A lone tryptophan sits on a helix of the target, a recombinase family protein from Actinomycetes, beside a strand whose edge is open for pairing. A 65-residue minibinder is modeled against this site. Every structure and outcome here is a computed prediction, untested by experiment.

Target sequence: MARTAILYARSNRRENVDRQVRELEEWCDRAGVVPVSTVAEVAIGVRASRRCKQVLMDAAAGLADLVLIRDVSRLSEDPAQLEQIIGEHRSRLAISREDRHH

Starting binder: MSYRIEISFPPTGEPDVVIIEMYIALGDDAPFVPVFNKEVRKKDIVKTIEERERKAEELFEELEQ

This is the structural model for those sequences.
Amino acid sequence: MARTAILYARSNRRENVDRQVRELEEWCDRAGVVPVSTVAEVAIGVRASRRCKQVLMDAAAGLADLVLIRDVSRLSEDPAQLEQIIGEHRSRLAISREDRHH
Amino acid sequence: MSYRIEISFPPTGEPDVVIIEMYIALGDDAPFVPVFNKEVRKKDIVKTIEERERKAEELFEELEQ
Repeated sequence: MARTAILYARSNRRENVDRQVRELEEWCDRAGVVPVSTVAEVAIGVRASRRCKQVLMDAAAGLADLVLIRDVSRLSEDPAQLEQIIGEHRSRLAISREDRHH
Repeated sequence: MSYRIEISFPPTGEPDVVIIEMYIALGDDAPFVPVFNKEVRKKDIVKTIEERERKAEELFEELEQ
């Protein structure tokens, strides 16, 4: 049961975006999920970008089984917008978090 | 220890409802175990996710001791 994913990463700093991508790729390896596309965005702002919405539309169109993100704030820091875009695009989302304190 | 939250949609296509599921793995090689599964209204998506993430982080912090 190998699901496919679009990995989406967003932060205001390249280093943070690169770290998000690495973490998502590691999660895919452990979970047996196949990353078919990675969209990495260095951006300042609260609201979902056009690239973010395109990722959601692509997954909903069947280009991947899910969109994998670090947390929902990567899509939007505006709760009302976040709820709107989740309901509008209706793509399956997965949020993955690792405990890094051992 | 890690968690996964998935947001999906009921087969009926109800526009105001999503399914939120949460899974937890208690070790690097441990399987993900389901710990939460609810249909929630669209207006409750963000608060539900934030609440579940908070509970998972509290659990992980408690277990690290």

The tryptophan is Trp27, and the open strand runs from Leu93 to Glu98. The binder's first strand lies alongside it, with Tyr3, Ile5 and Ile7 making backbone hydrogen bonds to target Arg97, Ile95 and Leu93. Binder Glu6 and Glu21 form salt bridges with target arginines, while the binder's helix covers target Leu82 and Ile86. This design is the first running best, and all edits are to the binder.

I5M+F9K+E64W renders the binder far less potent in the prediction, and no reliable pose emerges. Ile5 packs against target Ile95, loop residue Phe9 against Ile86 and Arg90, and Glu64, at the helix end, lies near Asp99 and His101. Lysine at 9 would put a positive charge beside an arginine, a plausible cost, but the three edits cannot be separated.

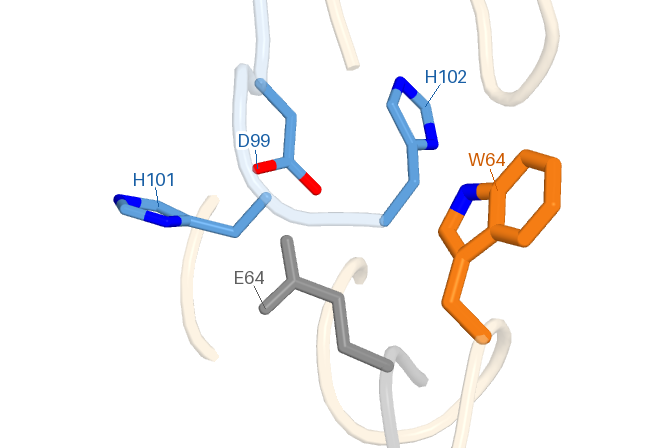
E64W overlaid on the earlier pose, with the old side chain gray, the new one orange, and target Asp99, His101 and His102 blue. In every panel, a dashed line is a polar contact in that particular model; the description keeps to bonds found in a majority of the models.

Predicted binding after D28E is on par with that of the running best. Asp28, in a binder loop, only grazes target Arg30, and Glu28 makes a hydrogen bond to it involving the backbone. A bond at this exposed rim probably gains little over contact with water. The edit is not kept.

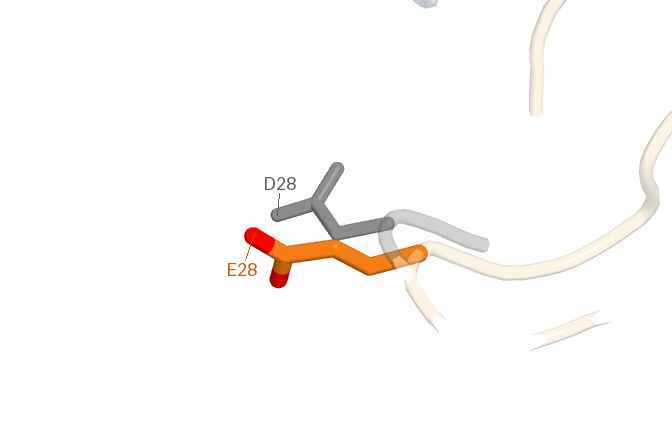
D28E, with no target residue close enough to be drawn.

Benchmarked against the running best, the V46L variant ranks about equally for predicted binding. Both side chains reach from the binder's helix to target Pro79, Leu82 and Glu83, and a salt bridge appears elsewhere between binder Glu53 and target Arg97. The patch seems to accept either aliphatic residue, and Val46 stays.

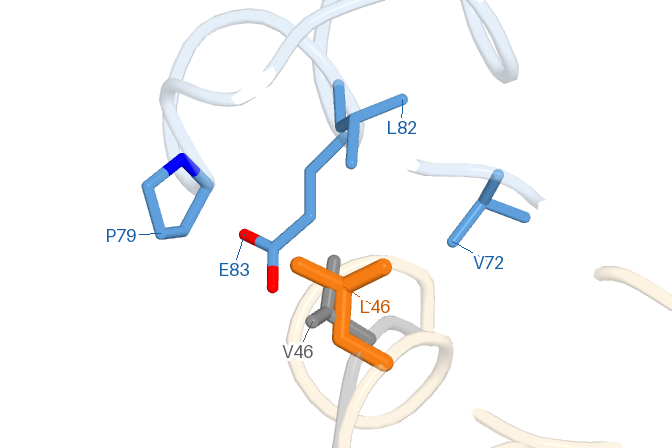
V46L with target Val72, Pro79, Leu82 and Glu83.

What is modeled next is R4Y, and it appears to enhance binding. Arg4, on the pairing strand, rests on target Trp27 but brings its positive charge close to target Arg3. Tyr4 keeps the Trp27 contact and adds Ser96, so relief of repulsion and better ring packing are both likely contributors. Elsewhere, binder Phe32 gains target Arg30 while binder Ile49 loses Ile95. This variant becomes the running best.

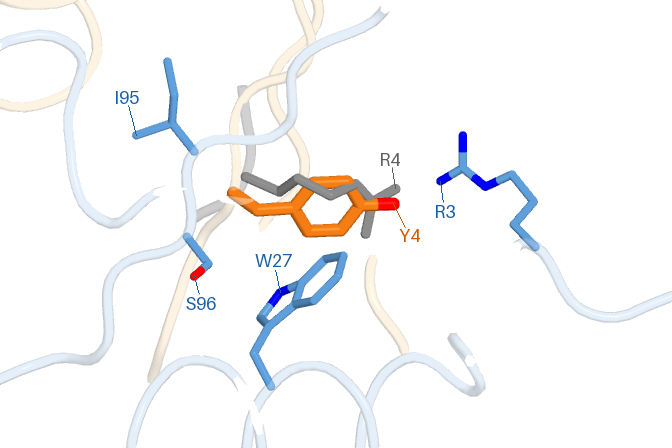
R4Y with target Arg3, Trp27, Ile95 and Ser96.

Against the target, the K42R+E57N+E64Y variant is predicted to perform on par with the running best. All three sit on the binder's helix. Arg42 settles onto target Glu83 and Gly87, which Lys42 only brushes. Asn57 gives up a faint contact with Arg97, and Tyr64 removes a negative charge near Asp99 without finding a partner. The effects may be small or may cancel, and none of the edits is kept.

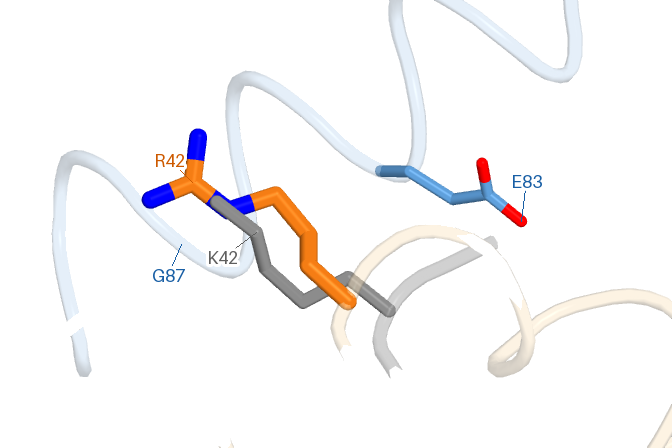
K42R with target Glu83 and Gly87.

According to the prediction, the Y4E+I5L+E53H variant binds worse than the running best. Glu4 still touches target Trp27 but trades Ser96 for Ala94. Leu5 retains the backbone bond and packing with Ile95, while helix residue 53 loses its marginal touch on Arg97. Losing the ring against Trp27 is a reasonable suspect, though not an isolated one, and a salt bridge gained between binder Glu21 and target Arg92 does not compensate.

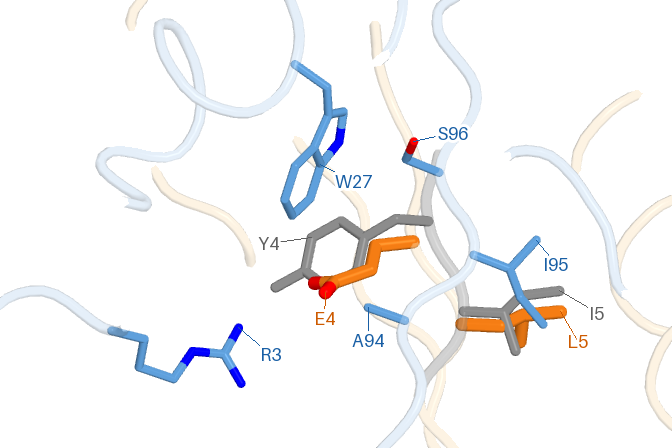
Y4E and I5L with target Arg3, Trp27, Ala94, Ile95 and Ser96.

Y4H+I7V+K42L renders the binder more potent in the model. His4 keeps a ring against target Trp27 and Ser96. Val7 holds the backbone bond to Leu93 but gives up the isoleucine's packing on Ile86, Leu93 and Ile95. Leu42 now covers Ile86 and Gly87, a greasy spot that should suit it better than lysine. Binder Pro15 gains a backbone hydrogen bond to Arg90 and Glu21 bridges to Arg92, while binder Gly27 and Phe32 lose hold of Arg30. The credit belongs to the set, and all three edits are carried forward as the running best.

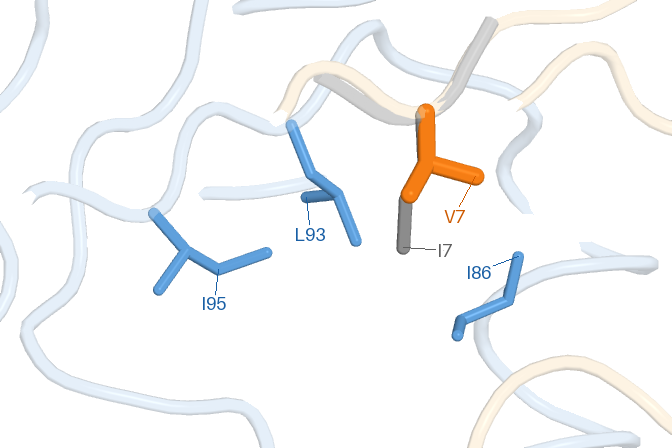
I7V with target Ile86, Leu93 and Ile95.

Computed binding after M22Q is far worse than that of the running best, and the binder takes a different pose. Residue 22, on the second strand, has no lasting target contact either way, so contacts do not explain this. The methionine may support the binder's own core, where a polar amide would fit poorly.

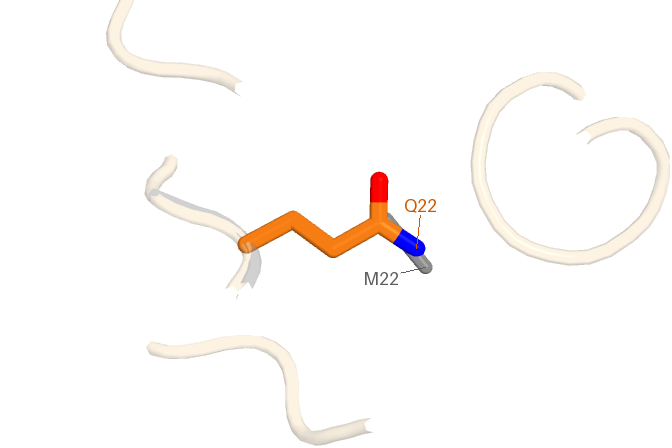
M22Q with the old binder overlaid on the new pose and no target residue near enough to draw.

Set against the running best, the H4Y+E62A+E64R variant ranks far lower for predicted binding, with no dependable placement. His4 lies on target Trp27 and Ser96, helix residue Glu62 is away from the target, and Glu64 is near Asp99. Tyrosine served at position 4 in an earlier background, and arginine ought to suit a neighboring aspartate, so the contacts offer no clear cause.

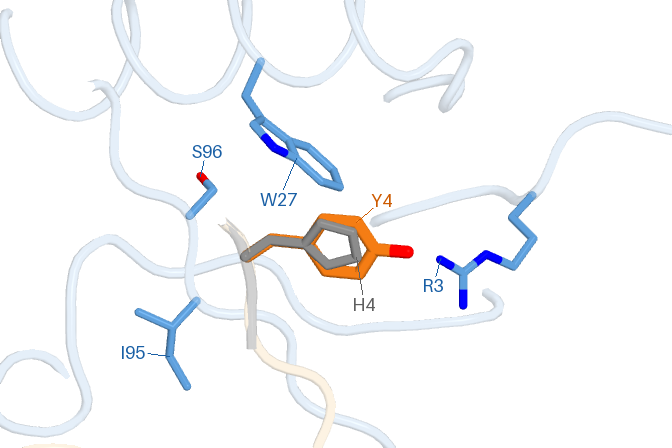
H4Y overlaid on the earlier pose, with target Arg3, Trp27, Ile95 and Ser96.

Modeled here is M1A+F9M+L42F, and it appears to impair binding severely, leaving the pose uncertain. Met1 bonds to target Asp99 through its backbone, which alanine could also do. Phe9 and Leu42 both lean on target Ile86, so reshaping them together may disrupt the cover over that residue.

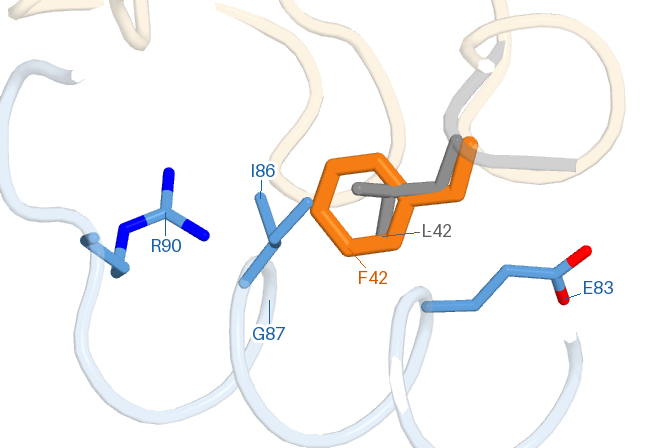
L42F overlaid on the earlier pose, with target Glu83, Ile86, Gly87 and Arg90.

The F32Y+L42F+F60L variant performs worse against the modeled target than the running best. Tyr32 turns a glancing loop contact into a hydrogen bond with target Trp27 and packing on Ala31. Phe42, however, shifts from Ile86 toward Glu83, and Leu60 loses the helix's slight touch on Asp99. Either loss might outweigh the new bond. A pose survives, so Phe42 does not by itself always abolish docking.

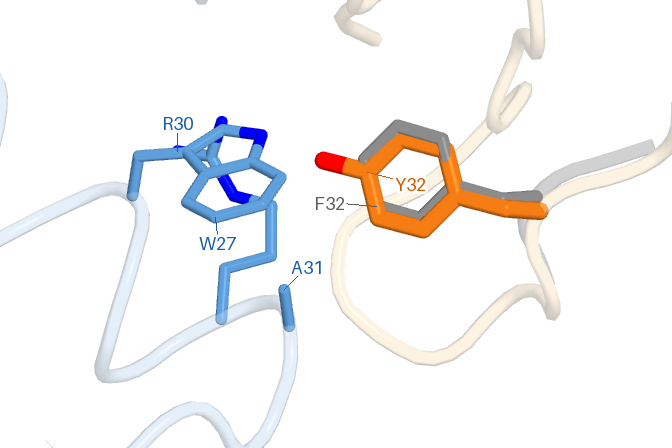
F32Y with target Trp27, Arg30 and Ala31.

The prediction has the Y3F variant binding far worse than the running best, with no trustworthy pose. Tyr3 pairs with the backbone of target Arg97 and packs against that residue. Only a hydroxyl is removed, which suggests that it matters, perhaps in the polar surroundings of the arginine or within the binder. No specific bond to it is evident, so the size of the drop is unexplained.

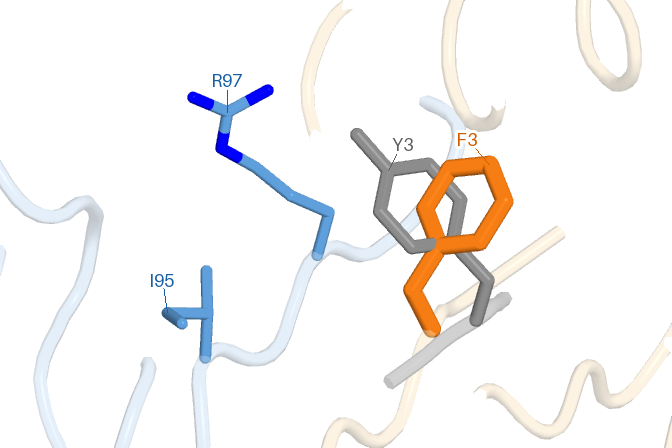
Y3F overlaid on the earlier pose, with target Ile95 and Arg97.

F60H leaves the binder much less potent in the calculation, and its pose changes. Phe60 only skims target Asp99, and His60 ends up just within reach of Arg47 instead. So slight a contact hardly accounts for the loss. The large nonpolar ring may help seat the binder's helix against its own strands, which would also fit the decline in the variant carrying Leu60.

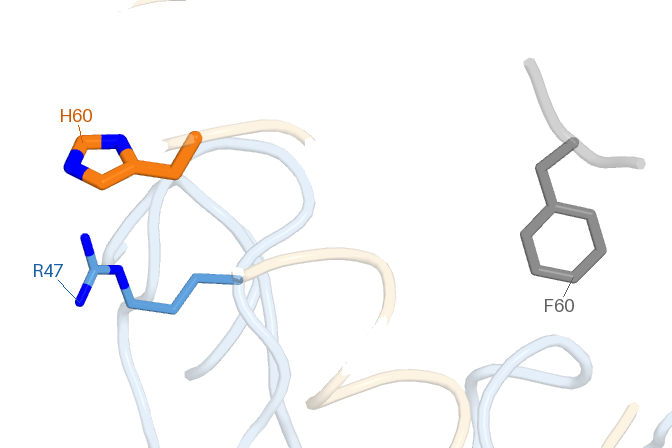
F60H with target Arg47, the old binder overlaid on the new pose.

Predicted binding after E6Q falls far below that of the running best, and the model cannot place the binder with confidence. Glu6 extends from the pairing strand, packs on target Ala94 and forms salt bridges with both Arg3 and Arg92. Glutamine has nearly the same shape but no charge, so this single edit points to the negative charge as what the two arginines need.

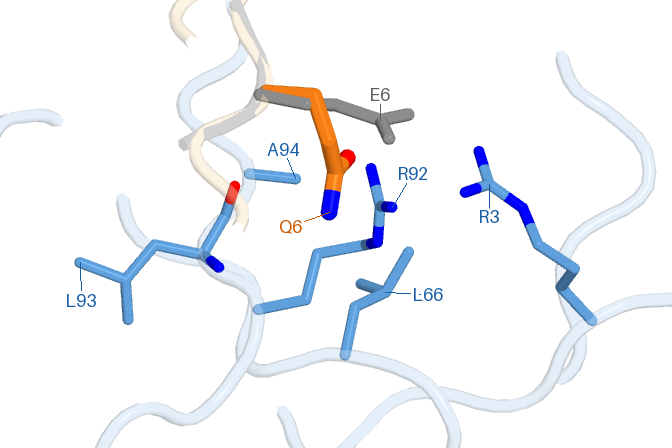
E6Q overlaid on the earlier pose, with target Arg3, Leu66, Arg92, Leu93 and Ala94.

Compared with the running best, the I5Y+F9L+K43R variant ranks far lower for computed binding and has no reliable pose. Tyrosine may be too bulky where Ile5 meets target Ile95, and leucine offers less surface than Phe9 to Ile86 and Arg90. Lys43, on the helix, only grazes Glu83, making it a less obvious suspect, though no edit is isolated.

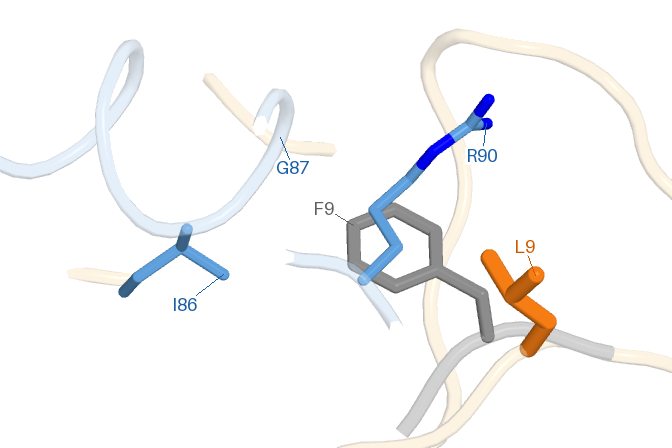
F9L with target Ile86, Gly87 and Arg90.

In this case E53D+E57P+E64T is modeled, and it appears to weaken binding greatly, with no settled pose. Glu53 lightly touches target Ile95 and Arg97, Glu57 bridges to Arg97, and Glu64 sits near Asp99. Proline interrupts helical hydrogen bonding, and aspartate and threonine are poorer helix formers than glutamate, so damage to the binder's helix is a likely explanation.

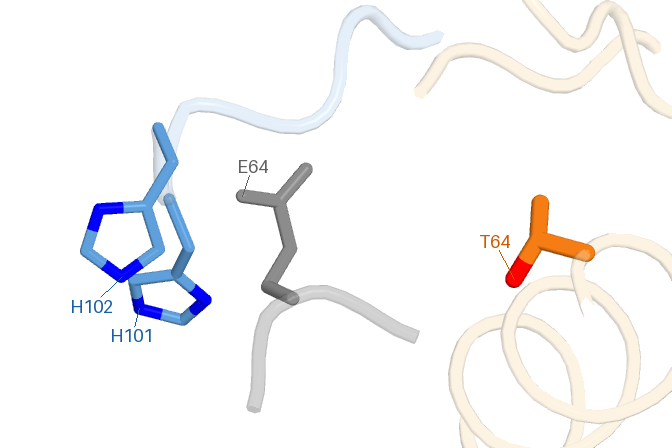
E64T overlaid on the earlier pose, with target His101 and His102.

Against the target, the E57D variant is expected to perform on par with the running best. The shorter side chain loses the salt bridge to target Arg97 and finds no steady replacement. That bridge therefore seems dispensable, which suggests the preceding loss had another cause. Glu57 stays.

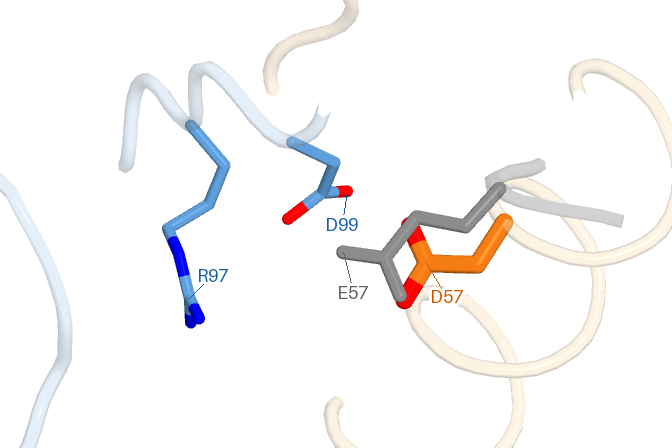
E57D with target Arg97 and Asp99.

According to the model, the Y3D+E21Q+K43N variant binds far worse than the running best, and its placement is unresolved. It removes the Tyr3 ring from target Arg97, the second-strand charge that pairs with Arg92, and a marginal contact with Glu83. Aspartate might seem a good partner for Arg97, but the earlier Y3F result makes loss of the tyrosine a plausible cause, with Gln21 possibly adding to it.

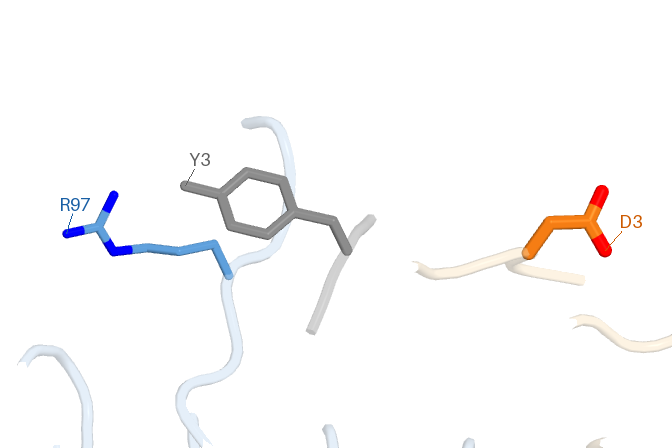
Y3D overlaid on the earlier pose, with target Arg97.

The best design overall is the Y4H+I7V+K42L variant, which differs from the start by R4H+I7V+K42L. It has a confidently modeled interface and ranks far above the starting binder for predicted binding.

Final binder: MSYHIEVSFPPTGEPDVVIIEMYIALGDDAPFVPVFNKEVRLKDIVKTIEERERKAEELFEELEQ

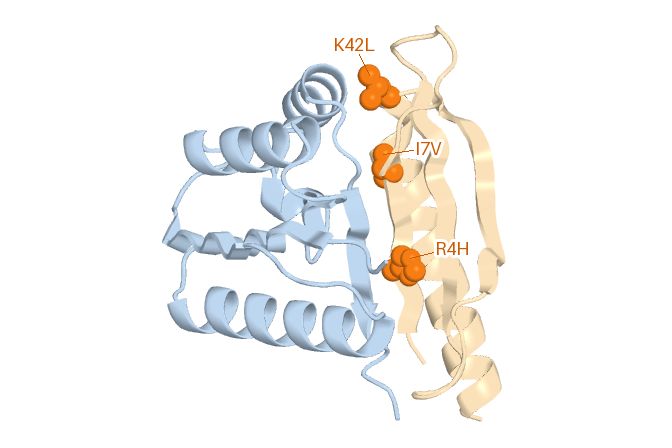
The final complex, with the target pale blue, the binder pale orange, and side chains that differ from the start as orange spheres.

For this target, the predictions favor a binder strand paired backbone to backbone with target Leu93 through Asp99. Along it they favor tyrosine at binder position 3 against Arg97, an uncharged ring such as histidine or tyrosine at 4 against Trp27, and an acid at 6 between Arg3 and Arg92, with Glu21 also meeting Arg92. Aliphatic residues at 5 and 7 complete the strand. Target Ile86 is best covered by nonpolar side chains, here Phe9, Leu42 and Ile45, with valine or leucine at 46 on Leu82, although the evidence for positions 5, 7, 9 and 42 comes only from combined edits.

The predictions argue against a positive charge next to target Arg3, neutralizing Glu6, or even removing the hydroxyl of Tyr3. They also disfavor polar replacements for binder Met22 and Phe60, which seem to matter despite little or no target contact, and probably proline within the helix. Peripheral polar contacts, such as those from positions 28 and 57, make little difference to predicted binding.